Changing an antibody Fv against the THUMP domain of a tRNA sulfurtransferase

How should an antibody cover a surface where charged side chains lie among aromatic and aliphatic ones? Burying nonpolar surface is generally favorable, but taking water away from a charge is costly. This site, formed by helices and a loop in the THUMP domain of Shewanella putrefaciens tRNA sulfurtransferase, poses that problem. Nothing here is measured: all structures and binding effects are computational predictions.

Target: QAFGERLACIPGIAHVVQVDEYSFESVDDIYQQALPVYRDQIAGKTFCVRVKRTGDHDFNSIDVERYVGGGLNQFTDAIGVRLKNPDVTVNLEIDRDKLYMVTKR

Starting design: VH: QITLKESGPTLVKPTQTLTLTCTFSGFSLSSFGLGVSWIRQPPGKALEWLASIDWNDEKYNNPSLKSRLTVTKDTSKNQVVLTMTNMDPVDTATYYCARAISFGNRIFFFDIWGQGTLVTVSS VL: DIQMTQSPSSLSTSVGDRVTITCRASQDIEDYLAWYQQKPGKAPKLLIYAADDLHSGVASRFSGSGSGTDFTFTISSLQPEDVATYFCQQGKSFPLTFGQGTKLEIK

The two are predicted to dock like this:
Amino acid sequence: QAFGERLACIPGIAHVVQVDEYSFESVDDIYQQALPVYRDQIAGKTFCVRVKRTGDHDFNSIDVERYVGGGLNQFTDAIGVRLKNPDVTVNLEIDRDKLYMVTKR
Amino acid sequence: QITLKESGPTLVKPTQTLTLTCTFSGFSLSSFGLGVSWIRQPPGKALEWLASIDWNDEKYNNPSLKSRLTVTKDTSKNQVVLTMTNMDPVDTATYYCARAISFGNRIFFFDIWGQGTLVTVSS
Amino acid sequence: DIQMTQSPSSLSTSVGDRVTITCRASQDIEDYLAWYQQKPGKAPKLLIYAADDLHSGVASRFSGSGSGTDFTFTISSLQPEDVATYFCQQGKSFPLTFGQGTKLEIK
């Protein structure tokens, strides 16, 4: 569930994007929150999950990448995961107990 | 902390059936993108993948050995069991179980390995 | 089955030297390649996955490159603790297959 919205300028991008903030208690929570954000974007396409993580956790970045990647591949219409040069990159920024995703461009 | 440990007999006679158990901790095989695989290494030779079982209960056997191999899991015990029939001296090897990682493509690489167990097949 | 061929079979070099090991796949495996280090009597240790991604906790002197059929593993400055056998492994298709290994020694 998103608990906040903010707009951000990303370096190298000539437009403002919406970045939503989410709380999570587990890697499954991260997956469940990513699913509705990305399901339509990755339909019919390849994707990979990229994690930028700050803070001390019971999981590492690979744990999030394999869990979210596996779930999205299994429960969406994505073609599959491609680790290099995917059609869509699912970017997950994790700072302590908060998750950030771009939701609107 | 993630660990895997192989257990079972270290000496087997030709024609006997080998049963090896991989007991693991620190992860669940119901977690998306995880599997457990069996890989062996004859003394001084290359690693050979034998079998895998993944979070979705899909099983994969090396086709060169598939009639001899059975892999199963017991999620209540955090165990994966390999059964290999009709053992022969050429099957002498160190047998490893390893955690397999997939990013959704059912493509595996092995991030955590057990210490291995040497199984000798001789009369 | 995809065959993985490593070169050289063995290598002896000095501490501080740059080490290069190659791996060739018999078919296009895109970037589904991993590199492992194995010390005598020990299980393999994952160093690199997806051809060039460094596994967590692995020293930055290790790197990988390549795609398709030709792959390279590099140690930028050899350390005494790097004495081991190194293996590549393709993860593109079953059966999963490994290279025959490269034994690295210090002169």

Numbering is sequential along each chain and follows no antibody scheme. Binder residues carry the label VH or VL, and all others belong to the target.

At the start, VH F32 rests against target Y31, Y67, G70, G71 and F75. VH S31, L34, I101 and F103 gather around target R66, while VL aspartates meet target K84. Each variant is made from, and compared with, the best design so far, called the baseline.

1. VH F103K, in CDR-H3, is predicted to be a large loss for binding. The phenylalanine lies against target I62, E65, R66 and L83, whereas the lysine variant cannot be placed reliably. A likely reason is that a flexible, charged chain cannot replace a ring among nonpolar neighbors. The starting design remains the baseline.

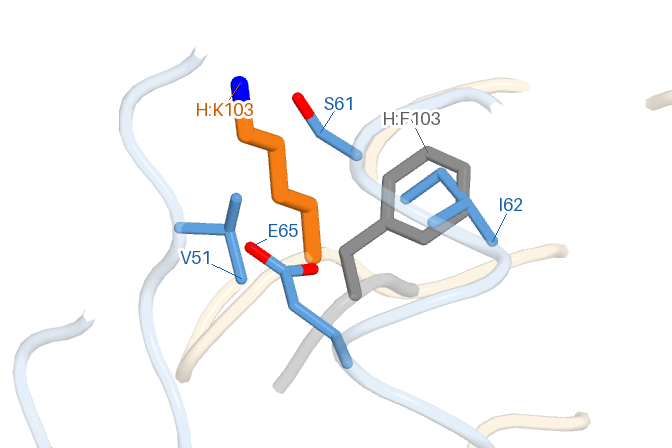
VH F103K near target V51, S61, I62 and E65, with the old binder laid onto the new pose, the old side chain gray, the new one orange and target residues blue. The close-ups each come from a single predicted structure, whose polar contacts are dashed; the text goes by what most predictions agree on, which may be fewer bonds.

2. The modeled complex suggests that VH S102D, in CDR-H3, loosens binding versus the baseline. Both serine and aspartate only graze target R66, so the added charge forms no salt bridge. Among other shifts, VH F32 loses target Y31 and VH W55 loses its hydrogen bond to Q74, suggesting an indirect cost. The change is dropped.

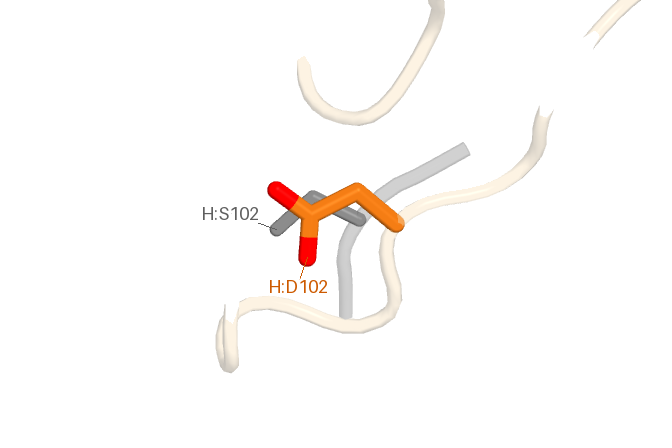
VH S102D, with no target residue close enough to draw.

3. In terms of predicted binding, VH G104Y, in CDR-H3, is a step backward. The glycine backbone hydrogen-bonds to target N73. Tyrosine instead rests on N73, G80 and V81 and bonds to the V81 backbone, but neighboring VH F103 loses target I62 and E65. That disturbance may outweigh the new contacts, and glycine stays.

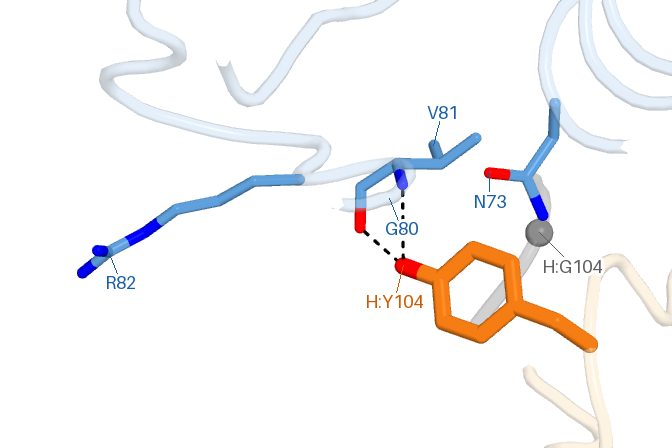
VH G104Y near target N73, G80, V81 and R82, with the old binder laid onto the new pose.

4. VH S102L is a predicted gain for binding. Like serine, leucine hardly reaches target R66, and the backbone hydrogen bond from VH G104 to target N73 disappears, so the contacts do not explain the gain. Perhaps a nonpolar side chain supports the shape of CDR-H3 better than serine or aspartate. This variant becomes the baseline.

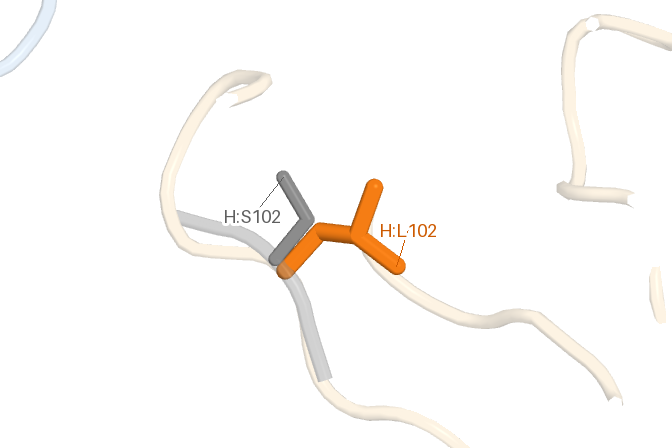
VH S102L, with no target residue in drawing range.

5. The modeled complex suggests that VH L102F, together with VL G91S and VL K92Y in CDR-L3, leaves binding about the same. The new ring only brushes target R66, and neither VL position holds a lasting target contact before or after. Elsewhere, VL D31 gains a salt bridge to target K84 while VH F103 loses L83. Individual effects could be small or could cancel, and none of the changes is kept.

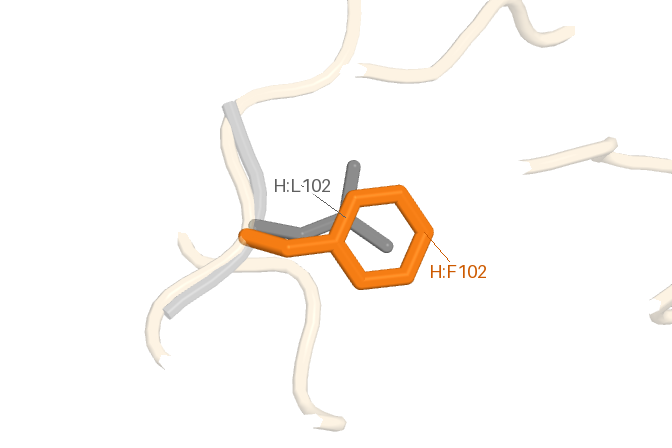
VH L102F, with no target residue near enough to show.

6. For predicted binding, VH G33H, in CDR-H1, is a large step backward from the baseline. Glycine makes only glancing contact with target R66, yet with histidine the complex has no dependable pose. There may be too little room for a ring here, or the loop may need glycine's backbone freedom. Glycine is retained.

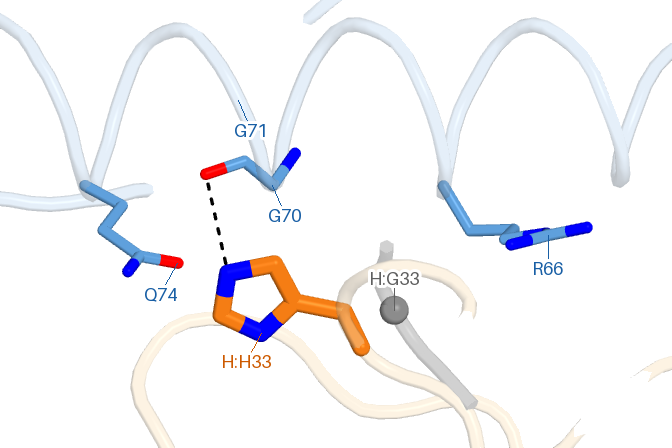
VH G33H with target R66, G70, G71 and Q74.

7. VL Y32K, in CDR-L1, is computed to be a large loss for binding. In the baseline, the tyrosine leans on target L83, but with lysine the placement of the antibody becomes uncertain. A positive charge plausibly suits this spot poorly, since the leucine is nonpolar and flanked by target R82 and K84. The baseline stands.

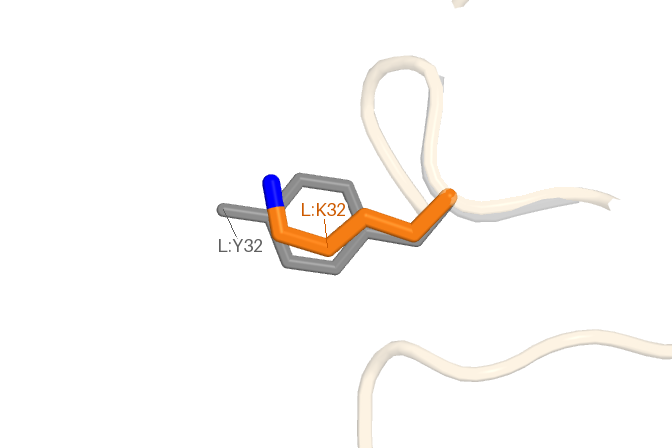
VL Y32K, with the old binder laid onto the new pose and no target residue close enough to draw.

8. The modeled complex suggests that VH L34T, in CDR-H1, does not appreciably change binding. Threonine sits against target R66 as leucine does, so the position seems to tolerate a smaller, more polar residue. Gains elsewhere, including a salt bridge from VH R99 to target D63, may offset VH F103 losing E65 and R66. Leucine stays.

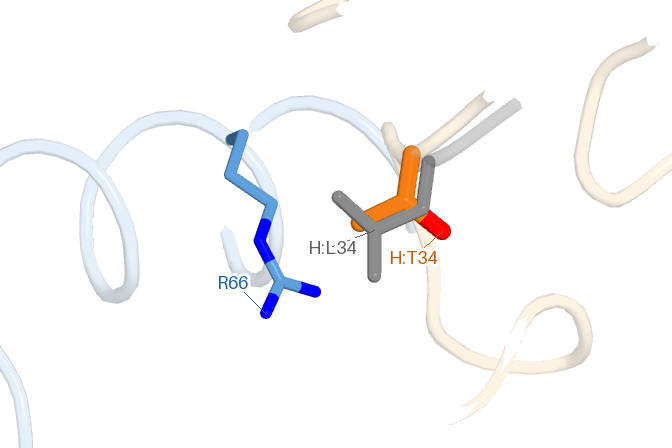
VH L34T beside target R66.

9. In terms of predicted binding, VL D31Y, in CDR-L1, is an improvement over the baseline. The aspartate touches only target K84. Tyrosine keeps that contact, extends over L83 and hydrogen-bonds to its backbone. A ring with a polar tip probably suits a loop that offers both nonpolar surface and backbone partners. The change is carried forward.

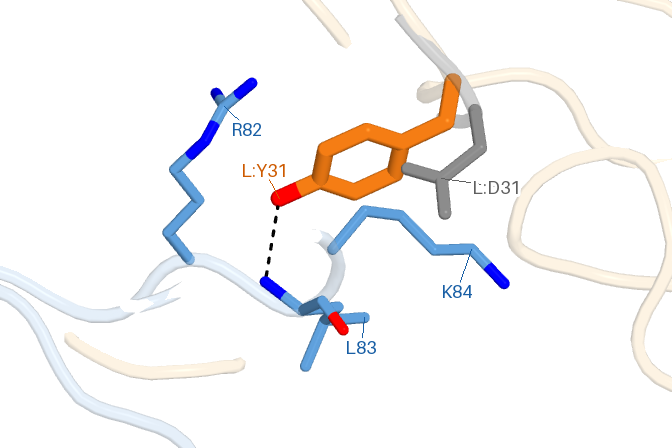
VL D31Y with target R82, L83 and K84.

10. VH F108Y, in CDR-H3, is a predicted loss for binding. Either ring rests on target L83. VL gains polar contacts, but VH N56 loses its hydrogen bond to target Q74. The added hydroxyl may be awkward to accommodate in this baseline, though the contacts give no clear cause. The variant is set aside.

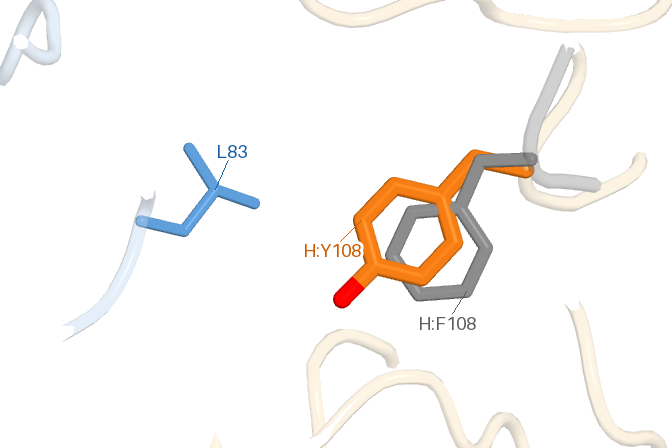
VH F108Y beside target L83.

11. The modeled complex suggests that VH D54E, in CDR-H2, combined with VH F108Y and the reversion VL Y31D, slightly tightens binding. Neither acid at VH 54 engages the target steadily, VH Y108 leaves target L83, and VL D31 keeps only K84. Meanwhile, VH W55 gains target F75 and VH F32 loses G70. Taken singly, variants 9 and 10 argue against two of these changes, so their effects may depend on context. VH D54E is not tested alone and cannot take the credit. All three enter the baseline.

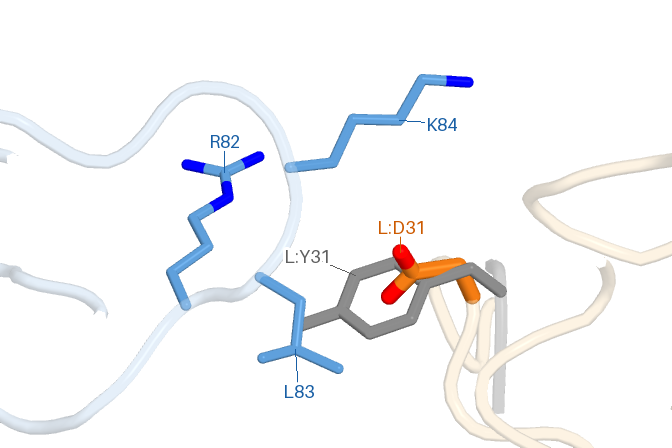
VL Y31D with target R82, L83 and K84.

12. In predicted binding, the combination of VH F32V in CDR-H1, VH N56Y in CDR-H2 and VL Y32R in CDR-L1 is a large step backward. Beforehand, VH F32 nestles against target Y31, Y67, G71 and F75, VH N56 hydrogen-bonds to Q74, and VL Y32 skims V81, R82 and L83. Afterward, no trustworthy pose emerges, and no single change can be blamed. All are discarded.

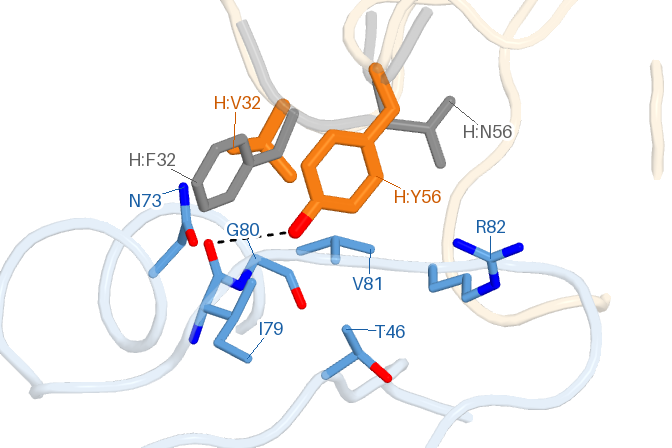
VH F32V and VH N56Y near target T46, N73, I79, G80, V81 and R82, with the old binder laid onto the new pose.

13. VH F103D is expected to be a large loss for binding. Aspartate gives up the ring's contacts with target I62, E65, R66 and L83 and reaches only V81. Since both a positive and a negative replacement fare badly, the missing nonpolar bulk is the likeliest shared cause. Phenylalanine stays.

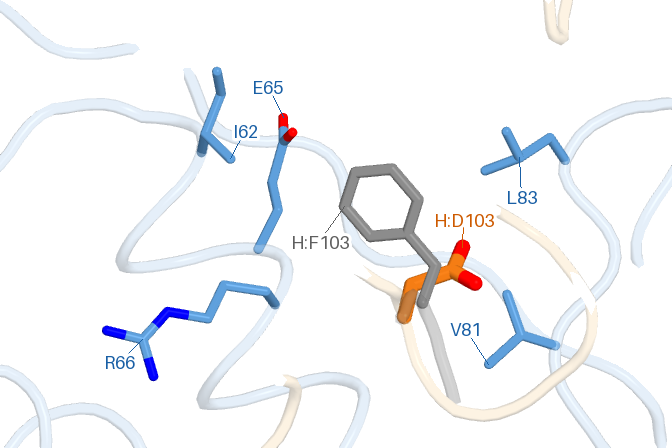
VH F103D with target I62, E65, R66, V81 and L83.

14. The modeled complex suggests that VH F32L greatly loosens binding versus the baseline. Leucine keeps the backbone hydrogen bond to target R66 and touches Y67 and G70, but loses Y31, G71 and F75. VH W55 also comes away from target G70, Q74 and F75. Hydrophobicity alone seems insufficient where a flat ring fits, and the change is dropped.

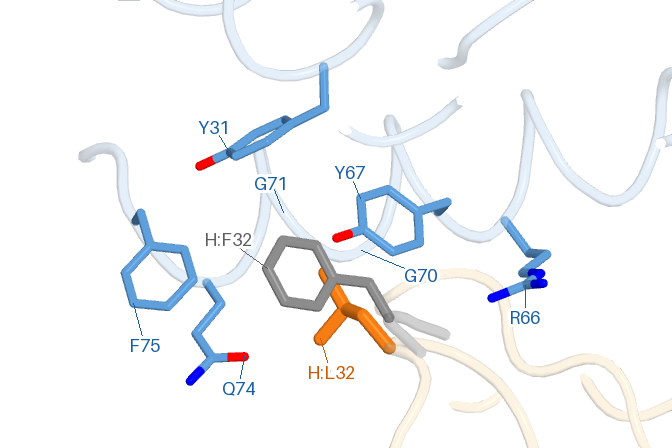
VH F32L among target Y31, R66, Y67, G70, G71, Q74 and F75.

15. In terms of predicted binding, VH F32Y is a large step backward from the baseline. The backbone bond to target R66 survives, but the pose shifts and the ring trades Y31, Y67, G71 and F75 for G70 and Q74. VH W55 again loses its packing. The pocket probably lacks room or a partner for the hydroxyl, and the baseline stands.

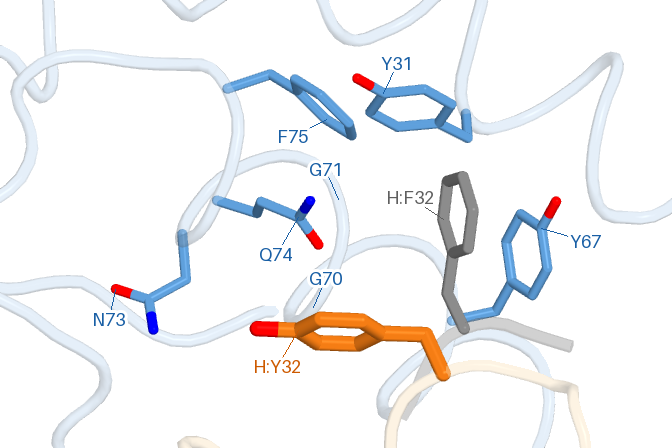
VH F32Y among target Y31, Y67, G70, G71, N73, Q74 and F75.

The best design overall is variant 11, which differs from the start by VH D54E, S102L and F108Y. It is predicted to bind far better than the starting design, and its interface is modeled with confidence.

Final design: VH: QITLKESGPTLVKPTQTLTLTCTFSGFSLSSFGLGVSWIRQPPGKALEWLASIEWNDEKYNNPSLKSRLTVTKDTSKNQVVLTMTNMDPVDTATYYCARAILFGNRIYFFDIWGQGTLVTVSS VL: DIQMTQSPSSLSTSVGDRVTITCRASQDIEDYLAWYQQKPGKAPKLLIYAADDLHSGVASRFSGSGSGTDFTFTISSLQPEDVATYFCQQGKSFPLTFGQGTKLEIK

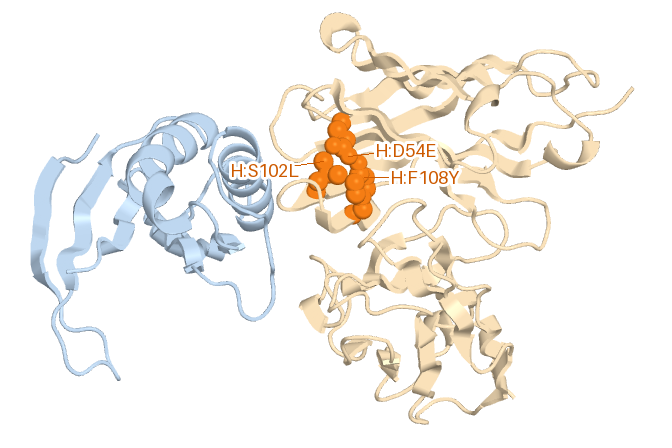
The whole final complex, with the target pale blue, the binder pale orange and side chains that differ from the start as orange spheres.

For this target, the predictions favor two phenylalanine anchors: VH F32 against target Y31, Y67, G71 and F75, and VH F103 across I62, E65, R66 and L83. Around them in the final model, VH S31, L34 and I101 meet target R66, VH W55 and N56 engage Q74, VH I107 covers L83, and VL E30 pairs with R82.

The predictions also favor glycine at VH 33, a nonpolar residue such as leucine at VH 102, and tyrosine over lysine at VL 32. There is more latitude at VH 34, which accepts threonine, and at VL 31, where tyrosine helps as a single change although the best design has aspartate. They argue against charge at VH 103, aspartate at VH 102, a bulky ring at VH 104, and even close substitutes for phenylalanine at VH 32.